# Fitting antibody loops to a DUF721 domain

How can an antibody grip a surface where charged and greasy side chains sit side by side? This site, on a DUF721 domain-containing protein from unclassified Candidatus Gracilibacteria, mixes lysines with leucine and aromatic residues along a helix, next to a strand. A binder must cover the nonpolar patches without stranding polar groups. All structures and binding outcomes here are computed predictions, not observations.

Target sequence: MRICYFILKSMKLHLSEQKKILFIKTSVWNSIKNIFQVKKDLDISKYLISIKILENKVIIRTNKPIFNSEAILLEDEIKGEINQKLKKAEIDFEFELIYK

Starting antibody Fv: VH: QVQLPESGPRLVKPSETLSLTCSVSGESITSSDYYWTWIRQHPGKGLEWIGNIDYAGKANYSPSLKTRLTISIDTSKNQFYLRLNSATAADTAVYYCARLPDPLGPWFDFGNHFDVWGQGTTVTVSS VL: DIVMTQSPLSLPVTPGEPASISCRSSQSLADEFGLQFLDWYLQKPGQSPQLLIYLADNRGSGVPDRFSGSGSGTYFTLKISRVEAEDVGVYYCMQNLKTPYTFGQGTKVEIK

The two are predicted to dock like this:
Amino acid sequence: MRICYFILKSMKLHLSEQKKILFIKTSVWNSIKNIFQVKKDLDISKYLISIKILENKVIIRTNKPIFNSEAILLEDEIKGEINQKLKKAEIDFEFELIYK
Amino acid sequence: QVQLPESGPRLVKPSETLSLTCSVSGESITSSDYYWTWIRQHPGKGLEWIGNIDYAGKANYSPSLKTRLTISIDTSKNQFYLRLNSATAADTAVYYCARLPDPLGPWFDFGNHFDVWGQGTTVTVSS
Amino acid sequence: DIVMTQSPLSLPVTPGEPASISCRSSQSLADEFGLQFLDWYLQKPGQSPQLLIYLADNRGSGVPDRFSGSGSGTYFTLKISRVEAEDVGVYYCMQNLKTPYTFGQGTKVEIK
Repeated sequence: MRICYFILKSMKLHLSEQKKILFIKTSVWNSIKNIFQVKKDLDISKYLISIKILENKVIIRTNKPIFNSEAILLEDEIKGEINQKLKKAEIDFEFELIYK
Repeated sequence: QVQLPESGPRLVKPSETLSLTCSVSGESITSSDYYWTWIRQHPGKGLEWIGNIDYAGKANYSPSLKTRLTISIDTSKNQFYLRLNSATAADTAVYYCARLPDPLGPWFDFGNHFDVWGQGTTVTVSS
Repeated sequence: DIVMTQSPLSLPVTPGEPASISCRSSQSLADEFGLQFLDWYLQKPGQSPQLLIYLADNRGSGVPDRFSGSGSGTYFTLKISRVEAEDVGVYYCMQNLKTPYTFGQGTKVEIK
């Protein structure tokens, strides 16, 4: 009985972490897309290759290297929007954006 | 490229066991990043999720099929399997294997959608 | 089980014109963060299904930008801004909030 309960509780924690990670990845990409649309009139939806979360690092890969230099110039706006979404969801996550 | 070819007998007699193999190529099935899935498509009807299995052999089944269904994995052969006991005409379908990324995985855009499908194999349950 | 209902089930189209498909779920597809667990798949004649849209409004890799998804809760829409001949096939919505994952009945898109 104790093992079954402990296993079920562990599974619930894993599913909650999956949803939180998916929300963070989605919030990051949607914020980047929105800022580029507003500031550059540019739809970057198809440029994304991957978003990875490793500890405090959010690693973003695209198929357009010139995007990276533009995103760095917009980083304050991008992080501002991400942090607003995370605060609304009560997620405490400090992070560094890394473009590759 | 990752590919998921399905194989197995195309004709199964009623009351016998339907058995299919999905051979994973282009990546290792031992990755914790994916759930390996069976989906079927009935003639003239839509798609039905059957179940999945992870690299560790933990399987999840559709409640409607659970009593007849076994999904298993052989990591040494890079394959996973579908076994459906007591076949009936209602089990006649095209059977697909498909890959579901785990959102916690470091190698994909976003998880929880079927990103790679096999070509499908038709199984007929008939006398 | 979450029941998914598509409309229309058959959609004859003229190339160059817009098309729209709706999908309704028997319960909300939103999680605690507001993500919408609704995908759209296209199955072209003689082919396996392929992803078009995930999480209601995100285009899959390599999917043309004439495809767009929208909606939340229990009502979702797939739009094609200008239909091309290669867009024929059966379109499916699918919920992946809860197992068993369930599909709509499909919408057959064909040229008039």

Numbering is sequential along each chain. Antibody residues are marked heavy or light, and each variant is compared with the working design, the best so far.

## 1. Heavy D109S and light F33A

Heavy D109, in CDR-H3, grazes target K25. Light F33, in CDR-L1, rests against target K19, K20, F23, A89 and I91. Predicted binding falls below that of the working design, and no reliable pose emerges. Removing a ring that covers so much surface is a plausible cause, though the serine may contribute.

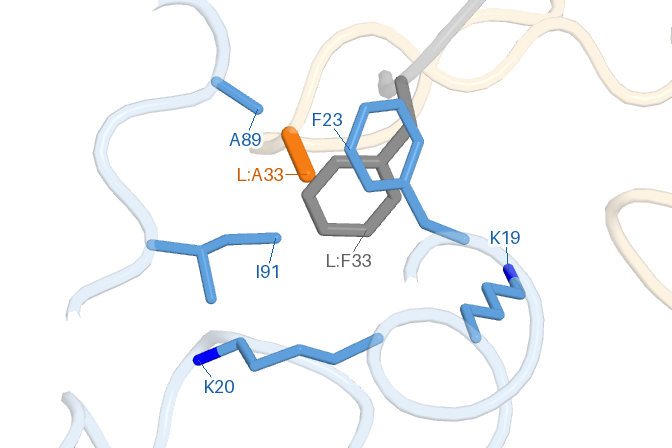
Light F33A beside target K19, K20, F23, A89 and I91, with the old side chain gray, the new one orange and the target blue. Here and below, any dashes link polar atoms that lie close in one sampled model; the discussion ignores those that don't recur across predictions.

## 2. Heavy G105D and F110M

In CDR-H3, the heavy G105 backbone hydrogen-bonds to target K25, while heavy F110 packs against target K25, T26, W29, L48 and I51. The predicted outcome is essentially no change. The aspartate finds no steady partner, but methionine keeps all those neighbors except L48, suggesting that a flexible hydrophobe can substitute here. The working design stays.

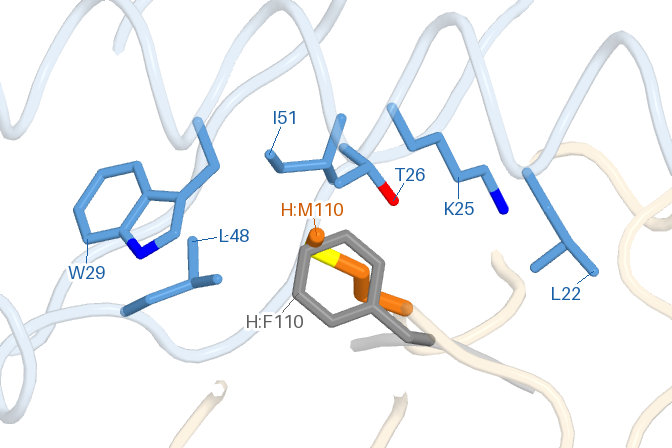
Heavy F110M among target L22, K25, T26, W29, L48 and I51.

## 3. Heavy L104V and D109E

Heavy L104, in CDR-H3, lies against target E17, Q18 and I21, and heavy D109 skims target K25. All told, the modelled variant binds about as well. Valine loses E17, heavy P103 leaves target Q18, and glutamate merely brushes target K25 and I49 to I51. These small differences appear tolerable, but neither change is kept.

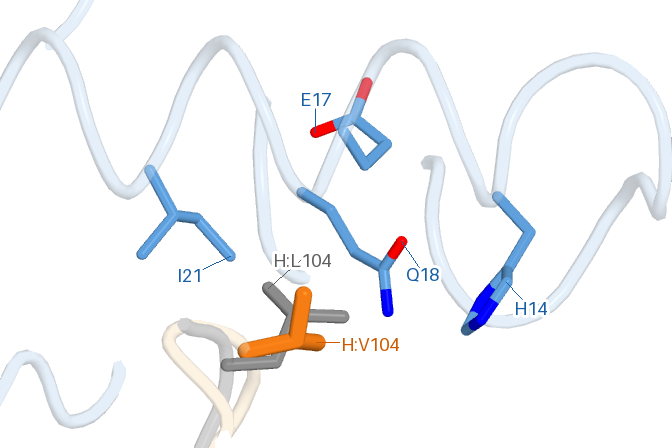
Heavy L104V near target H14, E17, Q18 and I21.

## 4. Heavy L104T and D109F

The same leucine on the target helix becomes threonine, and the aspartate near target K25 becomes phenylalanine. The predicted result is a loss of binding, with no dependable pose. Since valine and glutamate were tolerated, the hydroxyl or the bulky, uncharged ring may be responsible.

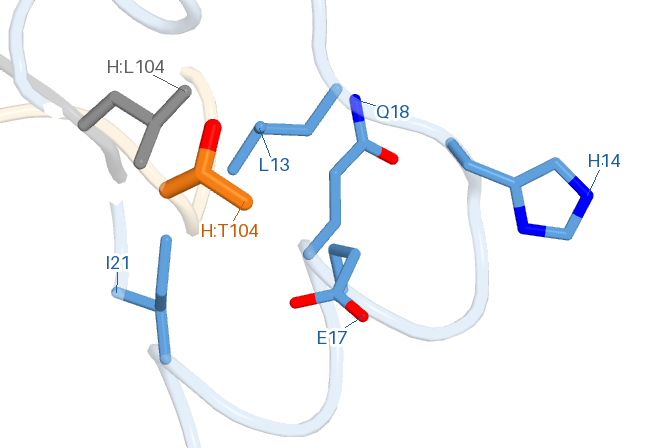
Heavy L104T near target L13, H14, E17, Q18 and I21.

## 5. Heavy P106I and light F33S, F37D and L55I

Heavy P106 meets target K52, light F33 covers the patch around target F23, and light F37 and L55 both press on target L22. Computed engagement weakens, and the placement is uncertain. Replacing two aromatic rings with small polar groups probably sacrifices nonpolar packing.

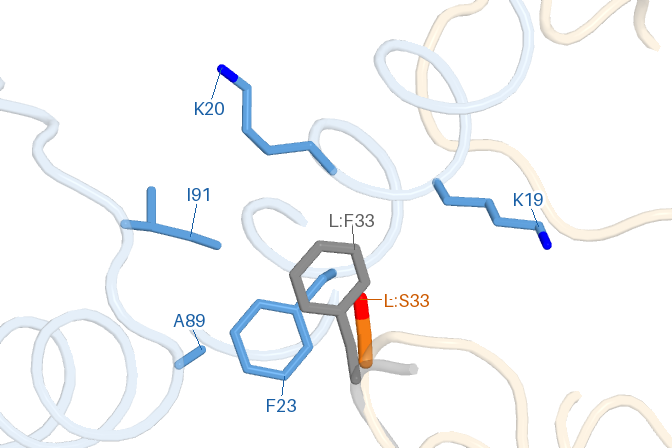
Light F33S laid onto the earlier pose, with target K19, K20, F23, A89 and I91.

## 6. Heavy D102N and light D31G

Heavy D102 packs against and hydrogen-bonds to target Q18, while light D31 just reaches target K19. The variant is predicted to bind more weakly and has no trustworthy pose. Both changes remove negative charge, which may matter beside a lysine-rich helix.

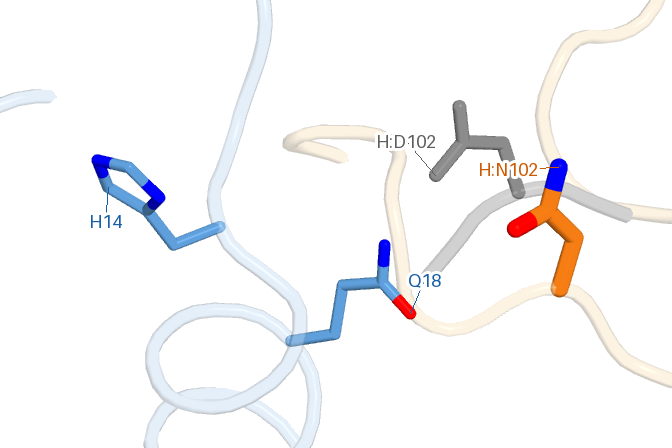
Heavy D102N with target H14 and Q18.

## 7. Heavy P103Y and F108Y

Heavy P103 contacts target Q18 and L22, and its backbone hydrogen-bonds to target K25. Heavy F108 skirts target S50. Modelled binding declines, leaving the arrangement unresolved. Tyrosine may fit poorly in the proline's place, but the two changes cannot be separated.

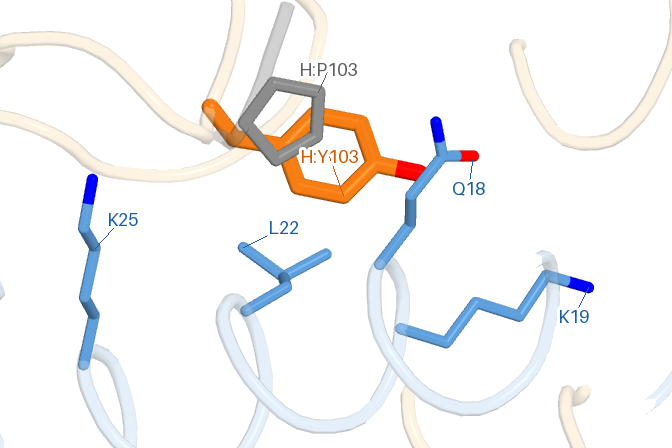
Heavy P103Y with target Q18, K19, L22 and K25.

## 8. Heavy D109N and light D31T

These aspartates lightly touch target K25 and K19, respectively. The predicted effect on engagement is a loss, without a clear pose. Such marginal contacts explain little, although weaker attraction to the lysines is possible.

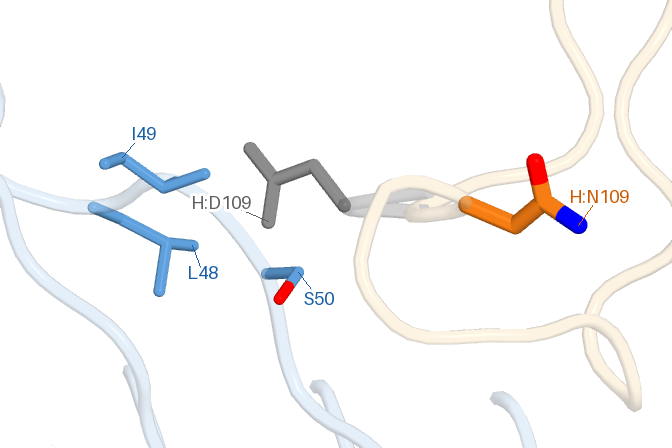
Heavy D109N beside target L48, I49 and S50.

## 9. Heavy Y35L and light F33R, L35Y and R59W

Heavy Y35 brushes target H14 and Q18, and light R59 brushes target D43 and S45. Light F33 and L35 share target F23, with the leucine also covering target L22 and T26. Overall, the variant is expected to bind less well, and it cannot be placed confidently. Arginine may be repelled by target K19 and K20, or tyrosine may crowd the helix. The starting sequence remains the working design.

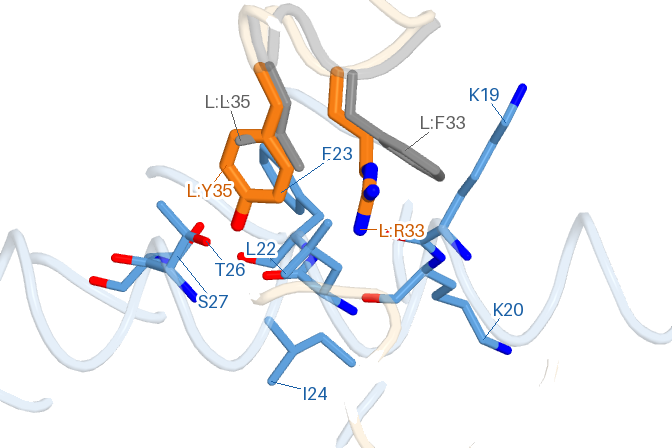
Light F33R and L35Y laid onto the earlier pose, with target K19, K20, L22, F23, I24, T26 and S27.

## 10. Heavy W107G and N112K

In CDR-H3, heavy W107 grazes target K52, and heavy N112 has no steady contact. The predicted result is a gain in binding, and both changes are kept.

Glycine has no steady partner and lysine only skims target I49, but the pose shifts. Heavy L104 gains packing on target K19 and a backbone hydrogen bond to target Q18, while heavy F108 reaches target L22. Heavy D102 and P103 lose their hydrogen bonds, and the proline leaves target Q18. The benefit probably comes from this reseating, perhaps eased by glycine's flexibility.

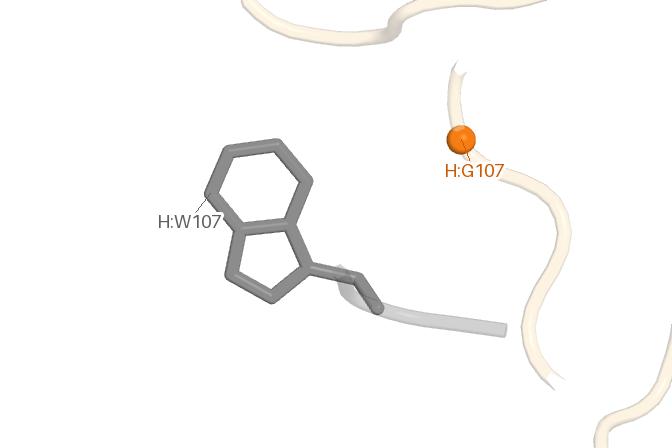
Heavy W107G, with the old binder laid onto the new pose and no target residue close enough to draw.

## 11. Heavy G111V and light F33L

Heavy G111 barely reaches target L48 and I49, while light F33 still covers the patch around target F23. Predicted engagement drops sharply, and no convincing pose is found. Leucine may be a poor substitute for a flat ring, or valine may strain the loop.

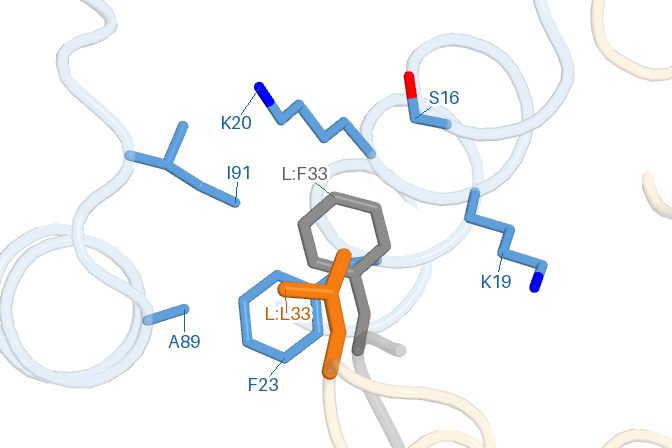
Light F33L among target S16, K19, K20, F23, A89 and I91.

## 12. Heavy F108Y and light Q36N

Heavy F108 now rests on target L22, and light Q36 has no stable target contact. Taken together, the changes strengthen modelled binding and join the working design.

Tyrosine retains L22 and adds a hydrogen bond from its backbone to target K25. Heavy L104 also gains L22, while the asparagine stays unengaged. Closer seating of CDR-H3 is a likely explanation. F108Y also appeared in variant 7, so its value may depend on the pose or accompanying changes.

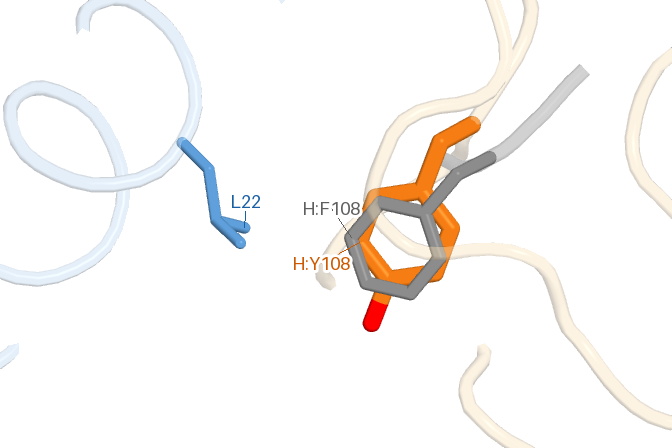
Heavy F108Y beside target L22.

## 13. Heavy F110I and light F33E

Heavy F110 contacts target T26, W29, L48 and I51, and light F33 contacts target K19, K20, F23 and I91. The result is a large predicted loss of binding, with the pose in doubt. Glutamate could attract the lysines but would cover nonpolar surface poorly, and branched isoleucine may fit where methionine did less easily.

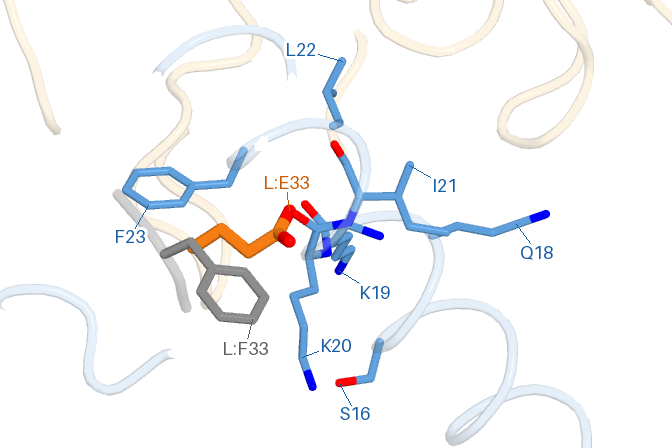
Light F33E laid onto the earlier pose, with target S16 and Q18 through F23.

## 14. Heavy P103R, G105S, D109E and F114E

Heavy P103 packs against target L22 and heavy D109 against target S50. Heavy G105 and F114 lack steady contacts. Computed engagement improves greatly, and all four changes are carried forward.

Heavy E109 hydrogen-bonds to target S50 and lies against target K52, while heavy K112 gains packing on S50. Arginine only grazes target L22, serine grazes target K25, and heavy E114 has no steady partner. Glutamate's longer reach may secure the strand, but D109E brought no gain in variant 3 and cannot take sole credit.

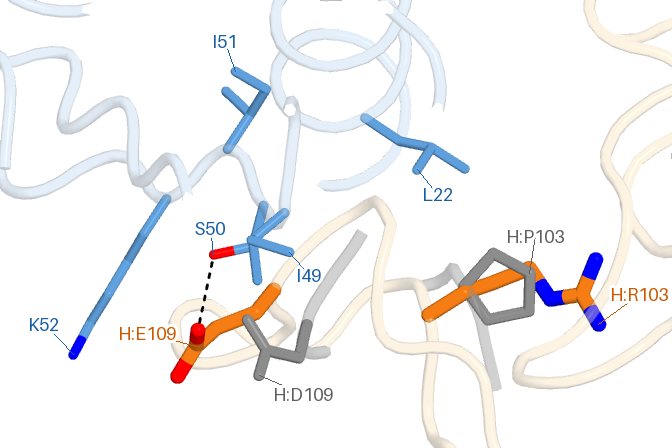
Heavy D109E and P103R with target L22 and I49 through K52.

## 15. Heavy L104V, E109Q and G111N, and light D31T

Heavy L104 covers target Q18, K19 and L22, with a backbone hydrogen bond to Q18. Heavy E109 holds target S50 and K52, heavy G111 skims target W29 and I49, and light D31 packs against target K19. All told, the variant is predicted to bind far more weakly and is set aside.

New hydrogen bonds do form: glutamine to the target I51 backbone, asparagine to the target S45 and L48 backbones, heavy P106 to target K25, and light N58 to target N30. Threonine retains K19. However, valine only brushes the helix, heavy F110 loses its backbone bond with target I51, heavy K112 leaves target S50, and light F37 leaves target L22. These losses, with two negative charges removed, apparently outweigh the additions.

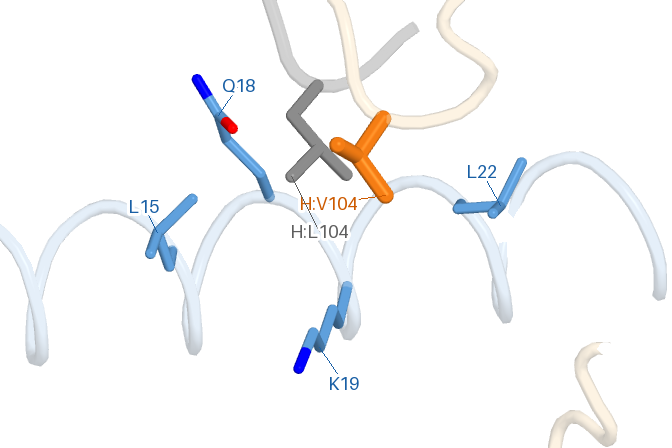
Heavy L104V with target L15, Q18, K19 and L22.

## 16. Heavy L104I and E109L, and light L35S and L97F

Heavy L104 and light L35 flank target L22, heavy E109 engages target S50 and K52, and light L97, in CDR-L3, has no steady contact. Predicted binding falls steeply, and the pose is unreliable. Leucine cannot reproduce glutamate's side-chain hydrogen bond, and serine offers little nonpolar cover, so both may contribute.

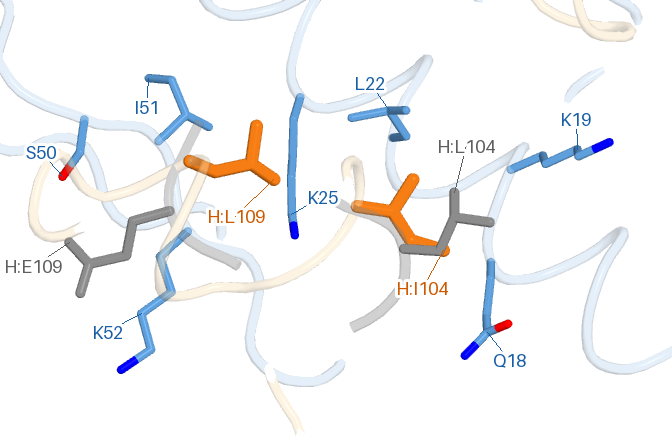
Heavy L104I and E109L laid onto the earlier pose, with target Q18, K19, L22, K25, S50, I51 and K52.

## What this target wants

Variant 14 is the best design, with a confidently modelled interface and far stronger predicted binding than the start. It carries heavy P103R, G105S, W107G, F108Y, D109E, N112K and F114E, plus light Q36N.

Final sequence: VH: QVQLPESGPRLVKPSETLSLTCSVSGESITSSDYYWTWIRQHPGKGLEWIGNIDYAGKANYSPSLKTRLTISIDTSKNQFYLRLNSATAADTAVYYCARLPDRLSPGYEFGKHEDVWGQGTTVTVSS VL: DIVMTQSPLSLPVTPGEPASISCRSSQSLADEFGLNFLDWYLQKPGQSPQLLIYLADNRGSGVPDRFSGSGSGTYFTLKISRVEAEDVGVYYCMQNLKTPYTFGQGTKVEIK

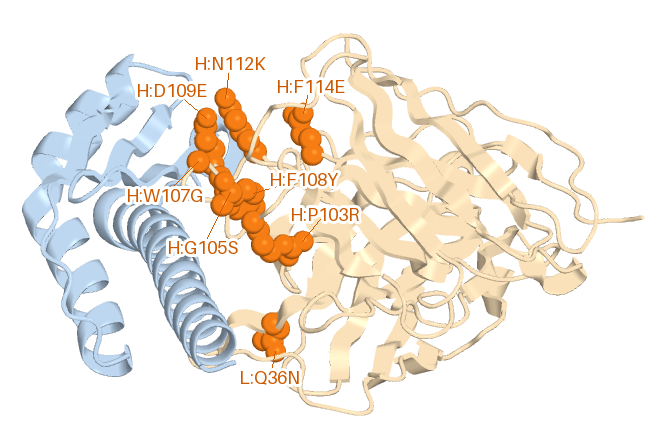
The final complex, with the target pale blue, the binder pale orange and side chains that differ from the start as orange spheres.

The predictions favor nonpolar cover for the helix. Heavy L104 and Y108 and light L35, F37 and L55 surround target L22, while light F33 spans target K19, K20, F23 and I91. Heavy F110 packs against target W29 and pairs its backbone with target I51; methionine was tolerated there in the starting pose.

At the edges, the predictions favor acidic side chains, with heavy E109 at target S50 and K52 and light D31 at target K19. Heavy K112 adds packing on S50.

They disfavor replacing light F33, neutralizing heavy position 109 or light D31, enlarging heavy G111, and trading core packing for extra hydrogen bonds. Because every variant combines changes, these preferences remain inferences.